# Side-chain replacements in a minibinder against a molybdopterin synthase sulfur carrier

The target was the molybdopterin synthase sulfur carrier subunit from Eubacteriales: MAMVRYHGRLAELTGCREESLEGTNVTRVLDQIKKRHGSEAARLAKRSHIIVDKRSAGAEKGFRTPVGTDSMVEFIPVCGGG

The starting design was a 73-residue helical minibinder: SNISKREEEMQIFVDSENFGAAVRLIKKGNKKEKREVYEEYADYFNEFDEDTLSPRVKRIIRRHLRKLKRMVQ

The site on the target had a basic side, formed by Arg43, Lys46, Arg47 and Arg64, and a less charged side, which included His49, the stretch from Ser56 to Ala59, and Val78 to Gly80 in the C-terminal tail. Binder helix 1 lay along the less charged side, with Met10 and Gln11 against the tail and Glu17 and Arg24 hydrogen bonding around target Gly58. Helix 2 presented Glu40, Tyr44, Glu47 and Phe48 to the basic side.

Every structure and binding outcome here was computed, and none was measured. Each mutant was made from the running best and compared with it.

## Glu40Leu/Glu47Gln

With Glu40Leu/Glu47Gln, the mutant ranked far worse than the starting design. Binder Glu40 had formed a salt bridge with target Arg64 and a backbone hydrogen bond to Lys46, while binder Glu47 had made a backbone hydrogen bond to target Arg43. The mutant could not be placed reliably on the target, so its contacts were unknown. Removing negative charge opposite a basic surface was a plausible cause, though the two replacements could not be judged separately.

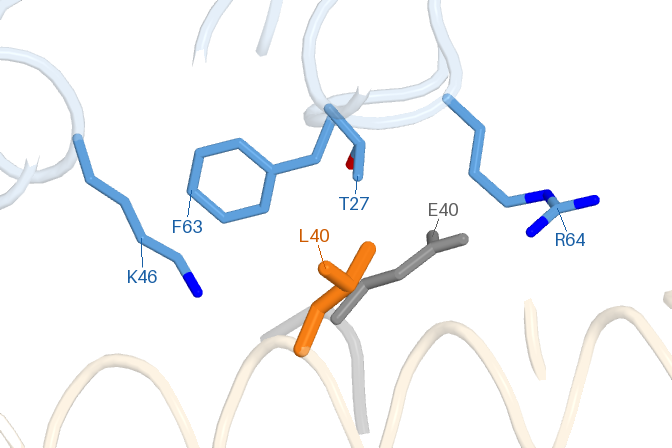
Glu40Leu, overlaid on the earlier pose near target Thr27, Lys46, Phe63 and Arg64, with the old side chain gray, the new one orange and target residues blue. In every panel, a dashed line is a polar contact in that particular model; some don't hold up in repeat predictions, and the text doesn't count them.

## Arg24Tyr/Leu25Ile

Arg24Tyr/Leu25Ile was less likely to bind, by the model. Binder Arg24 had hydrogen bonded to the target backbone at Gly58 and Glu60, whereas tyrosine found no lasting partner. Binder Ile25 kept leucine's contacts with target Lys61 and Arg64, and binder Ile3 gained one with target Cys79. Arginine can donate hydrogen bonds to several backbone carbonyls at once, so its loss seemed the likelier cost.

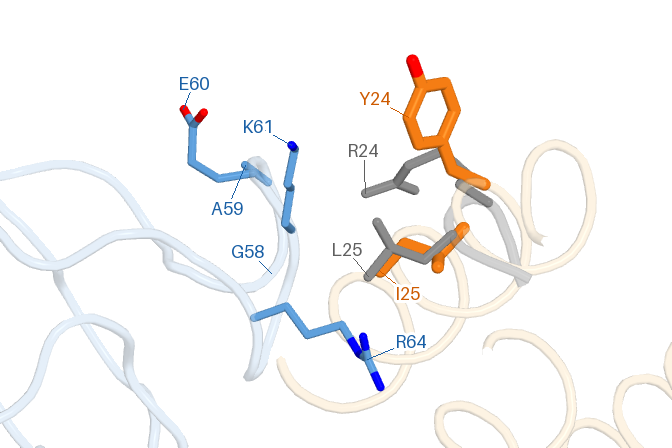
Arg24Tyr and Leu25Ile, with target Gly58 through Lys61 and Arg64.

## Asp43Glu/Leu53Lys

The Asp43Glu/Leu53Lys mutant ranked better and became the running best, so both replacements were carried forward. Binder residue 43 only grazed target Lys46 before and after, and residue 53 had no consistent contact in either form.

The gains appeared elsewhere: binder Tyr41 hydrogen bonded to the backbone of target Phe63, and binder Glu50 and Asp51 formed salt bridges with target Arg43. One or both replacements may have helped helix 2 settle against the basic side.

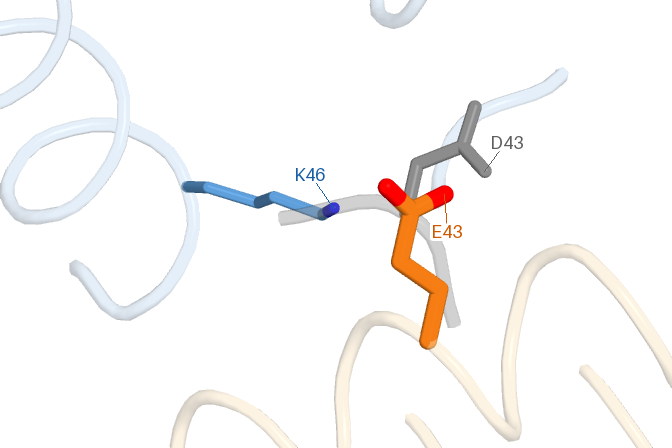
Asp43Glu beside target Lys46.

## Glu17Ile/Leu25Val

Combining Glu17Ile with Leu25Val gave a mutant that ranked far worse than the new running best. Binder Glu17 had hydrogen bonded to target Ser56 and rested against Gly58. Isoleucine, whose side chain cannot hydrogen bond, leaned on target His49 instead. Binder Val25 still met target Lys61.

Binder Val14 and Ala21 gained contacts with target Ser48 and Gly58, respectively, but binder Arg24 lost its bond to the backbone of target Ala59. The added packing apparently did not repay the lost polar interactions.

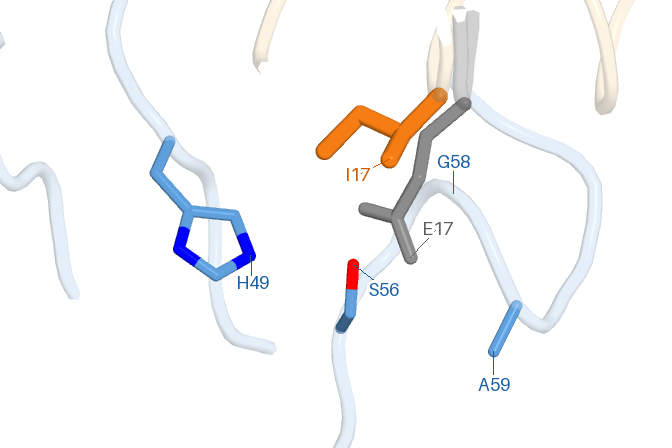
Glu17Ile among target His49, Ser56, Gly58 and Ala59.

## Glu40Arg/Glu43Lys

By the model, Glu40Arg/Glu43Lys was much less likely to bind. In the running best, binder Glu40 hydrogen bonded to target Thr27, touched Phe63 and paired with Arg64. Arginine kept only the Phe63 contact and put a positive charge close to Arg64. Binder Lys43 remained marginal to target Lys46, and binder Arg24 again lost its bond to target Ala59. Turning attraction into repulsion at position 40 was the most natural explanation.

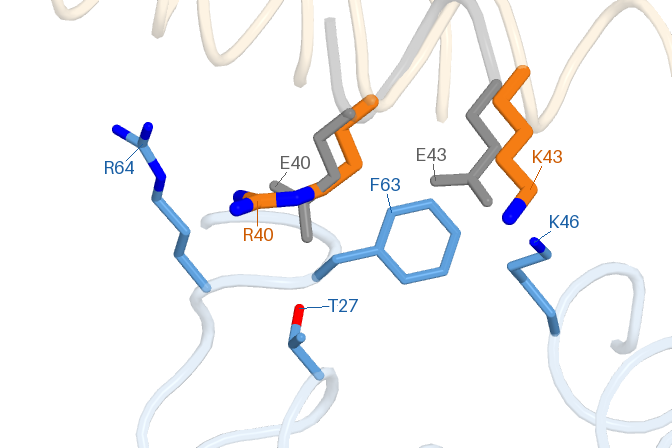
Glu40Arg and Glu43Lys, with target Thr27, Lys46, Phe63 and Arg64.

## Glu43Asp/Lys67Glu

Glu43Asp/Lys67Glu ranked worse. The restored aspartate brushed target Lys46 just as glutamate had, and binder position 67, in helix 3, engaged the target in neither form. The contacts did not explain the decline.

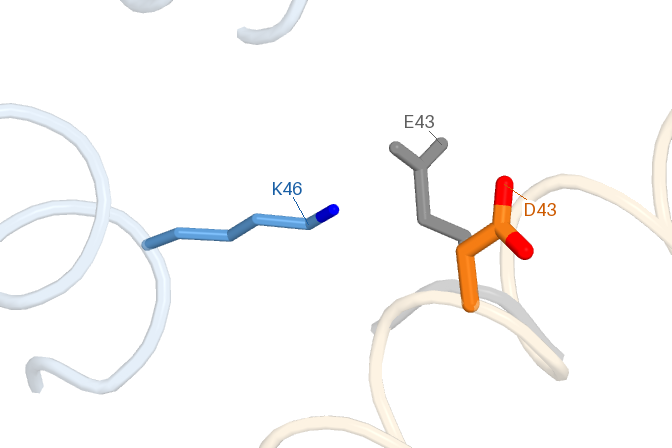
Glu43Asp next to target Lys46.

## Ser1Leu/Met10Lys

The model rated Ser1Leu/Met10Lys less likely to bind. Binder Leu1 made glancing contact with target Gly82, where serine had held no stable contact. Binder Lys10 lay against target Val78, as methionine had. Lysine's carbon chain can cover a valine, but its charged tip prefers water, which may have made it a poorer neighbour for this nonpolar spot.

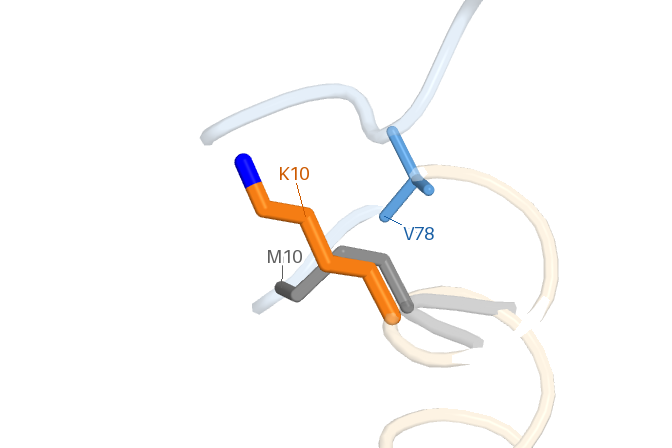
Met10Lys and target Val78.

## Glu43Lys/Phe48Leu

Glu43Lys/Phe48Leu left the ranking about the same and was not kept. Binder Leu48 rested on target Arg47 as phenylalanine had, suggesting that an aromatic ring was not essential there. Binder residue 43 still only skimmed target Lys46. Unless the replacements offset each other, its charge mattered little, which pointed to Glu40Arg as the main problem in the earlier mutant containing Glu43Lys.

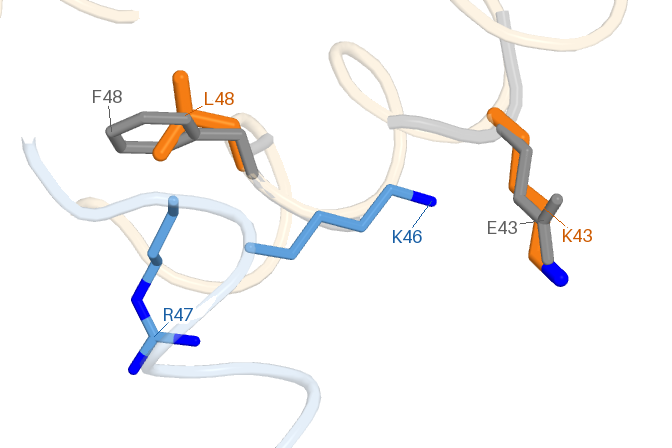
Glu43Lys and Phe48Leu, with target Lys46 and Arg47.

## Ile26Met/Asn46Arg

Ile26Met/Asn46Arg was about as likely to bind as the running best, by the model, and was also left behind. Neither binder position had a persistent target contact before or after, consistent with some tolerance away from the interface.

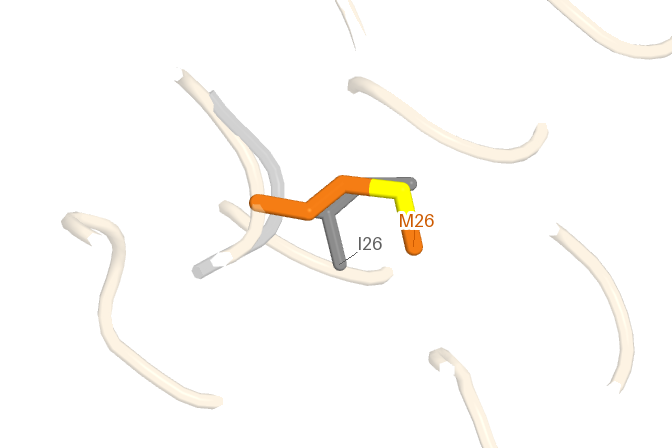
Ile26Met, with no target residue near enough to draw.

## Gln11Asn/Glu47Trp

The ranking was far worse for Gln11Asn/Glu47Trp. Binder Gln11 had sat against target Val78, while asparagine, shorter by a methylene, only just reached target Arg47, Val78 and Gly80. Binder Glu47 had formed salt bridges with target Arg43 and Lys46. Tryptophan touched both but offered no countercharge. Looser packing on the tail and lost charge pairing could each have contributed.

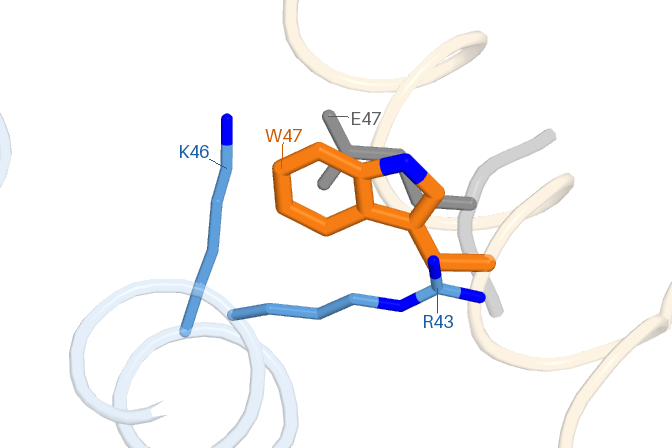
Glu47Trp beside target Arg43 and Lys46.

## Ser1Tyr/Gln11Leu

Ser1Tyr/Gln11Leu made binding much less likely, by the model. Binder position 1 still had no regular partner, and Leu11 preserved the contact with target Val78. Farther away, binder Tyr41 lost both its hydrogen bond and its packing with target Phe63, while binder Glu36 gained a salt bridge to target Arg64. The local contacts offered no explanation, but the distant changes suggested a shift in how helix 2 sat.

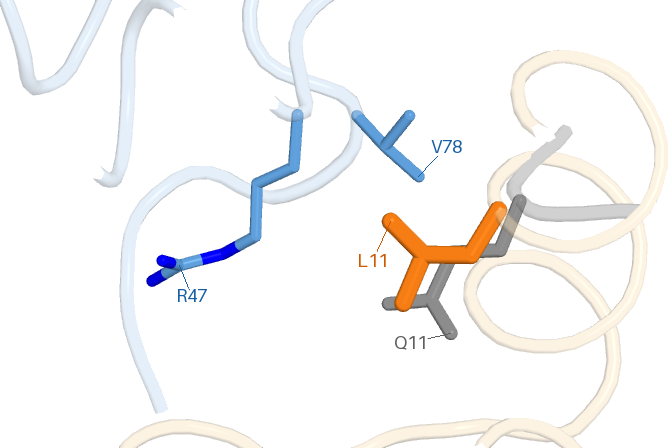
Gln11Leu with target Arg47 and Val78.

## Phe13Leu/Leu25Gly

The mutant carrying Phe13Leu/Leu25Gly ranked far worse. Beforehand, binder Phe13 had lightly touched target His49, and binder Leu25 had lain against target Lys61. Afterwards the predicted complex was too uncertain to interpret. Glycine removes a side chain and tends to destabilize helices, so a weakened helix 1 was one possibility, although Phe13Leu could not be excluded.

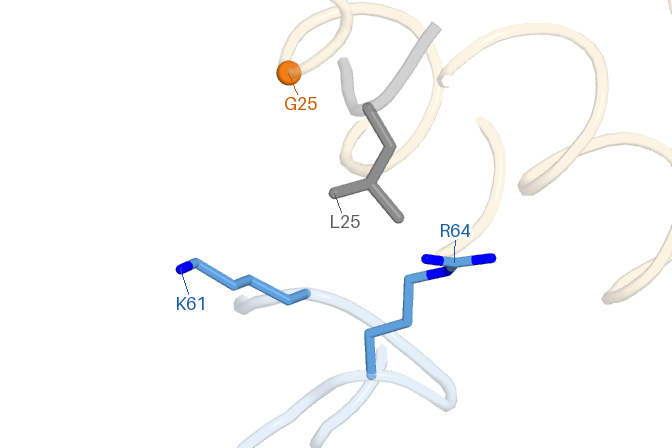
Leu25Gly, superimposed on the earlier pose near target Lys61 and Arg64.

## Ser1Gln/Leu25Phe

Ser1Gln/Leu25Phe ranked worse than the running best. Binder Gln1, like serine, made no sustained contact, while Phe25 reached target Arg64 as well as Lys61. Binder Phe48 gained packing with target Lys46, and binder Thr52 a hydrogen bond to target Arg47. However, binder Glu40 came off target Phe63, and binder Asp51 lost its salt bridge to target Arg47. The larger ring may have nudged the interface into a less favorable arrangement.

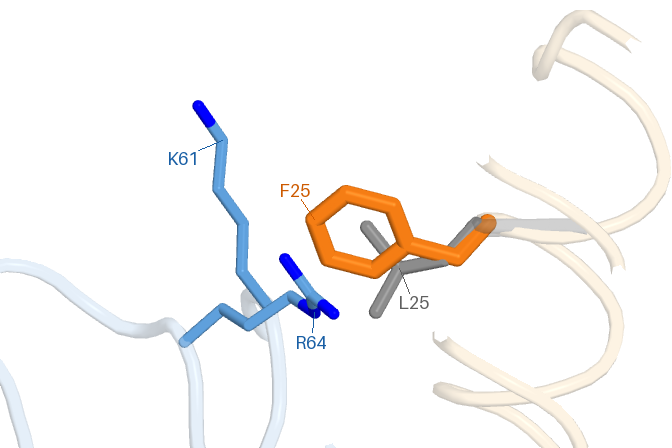
Leu25Phe alongside target Lys61 and Arg64.

## Glu17Asp/Arg24Leu

With Glu17Asp/Arg24Leu, the design was far less likely to bind, by the model. Binder Asp17 retained the interactions with target Ser56 and Gly58, but Leu24 had no steady contact where arginine had bonded to the target backbone from Gly58 to Glu60.

On helix 2, binder Glu40 and Tyr41 lost their hydrogen bonds to target Thr27 and Phe63, and binder Glu50 its salt bridge to target Arg43. As with Arg24Tyr, the result suggested an anchoring role for arginine, though the shorter acid could have shared the blame.

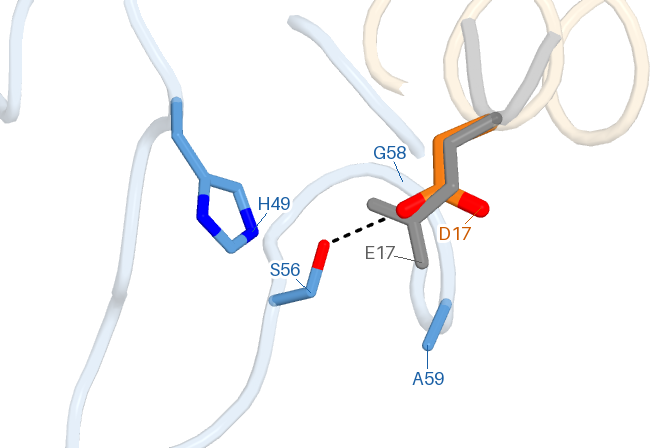
Glu17Asp with target His49, Ser56, Gly58 and Ala59.

## Asp15Ile/Arg56Leu

Asp15Ile/Arg56Leu was more likely to bind, by the model, and both replacements entered the running best. Neither binder position, in helices 1 and 3, held a lasting target contact before or after, so direct contacts did not account for the gain. Exchanging charged side chains for nonpolar ones may have improved the binder's own packing.

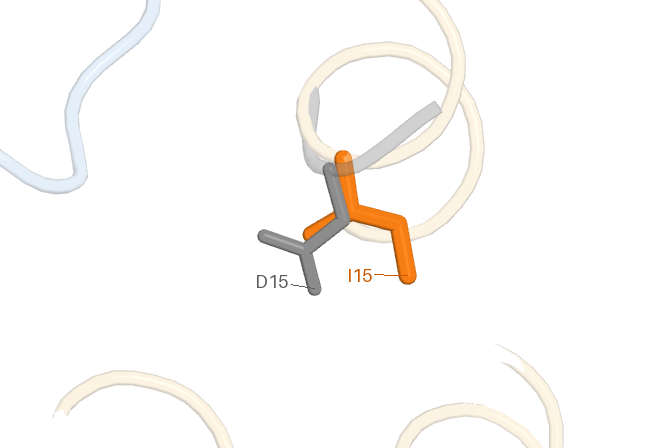
Asp15Ile, with no target residue within drawing distance.

## Glu17Asp/Tyr44Gln

Against that running best, Glu17Asp/Tyr44Gln ranked far worse. Binder Asp17 kept its interactions with target Ser56 and Gly58 and added a hydrogen bond to the Gly58 backbone, but no longer touched Ala59. Binder Gln44 still met target Lys46 and Arg47 but lacked tyrosine's contact with Phe63.

Binder Asp51 gained a contact with target Cys79, while binder Arg24 lost its bond to target Ala59, and binder Glu47 and Glu50 lost their salt bridges to target Lys46 and Arg43. Both mutants containing Glu17Asp fared poorly, hinting that reach mattered, but the missing aromatic ring was also a plausible cause here.

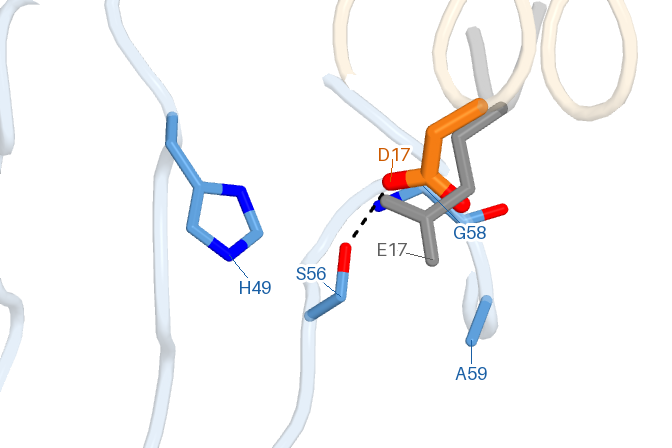
Glu17Asp near target His49, Ser56, Gly58 and Ala59.

## The overall best design

The overall best carried Asp15Ile/Asp43Glu/Leu53Lys/Arg56Leu. It ranked far better than the start, and its interface was predicted with confidence.

Its sequence was: SNISKREEEMQIFVISENFGAAVRLIKKGNKKEKREVYEEYAEYFNEFDEDTKSPLVKRIIRRHLRKLKRMVQ

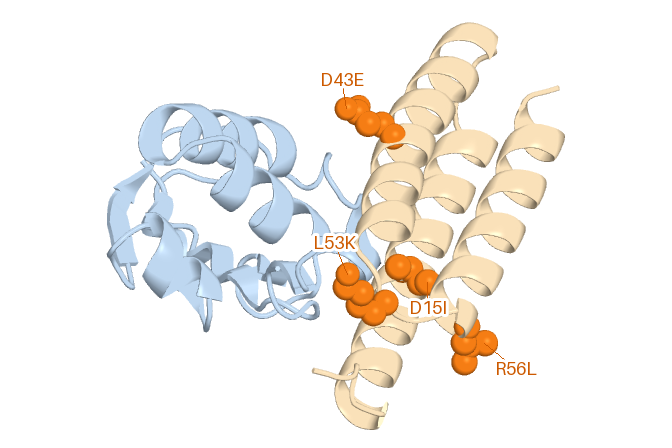
The whole final complex, with the target pale blue, the binder pale orange and side chains that differ from the start as orange spheres.

## What this target wants from a binder

On helix 2, the predictions favored acids facing the target's basic side. In the final design, binder Glu40 paired with target Arg64, Glu47 with Lys46, Glu50 with Arg43, and Asp51 with Arg43 and Arg47. Binder Tyr41 and Tyr44 supplied aromatic packing against target Phe63, while position 48 appeared to accept phenylalanine or leucine.

On helix 1, they favored long polar side chains: binder Glu17 for target Ser56, Arg24 for the backbone from Gly58 to Glu60, and Glu7 and Gln11 for the backbone of the tail. Nonpolar binder residues Met10, Phe13 and Val14 covered target Val78 and His49 between them. Every mutant that replaced binder Leu25 ranked lower, although that residue was not among the final contacts.

The predictions argued against removing or reversing the interface acids, shortening the hydrogen-bonding side chains, placing charge against target Val78, or putting glycine into helix 1. Because replacements came in pairs, these preferences remained inferences. The predicted gains came from keeping the main contact residues and changing positions at the edge of the interface or beyond it.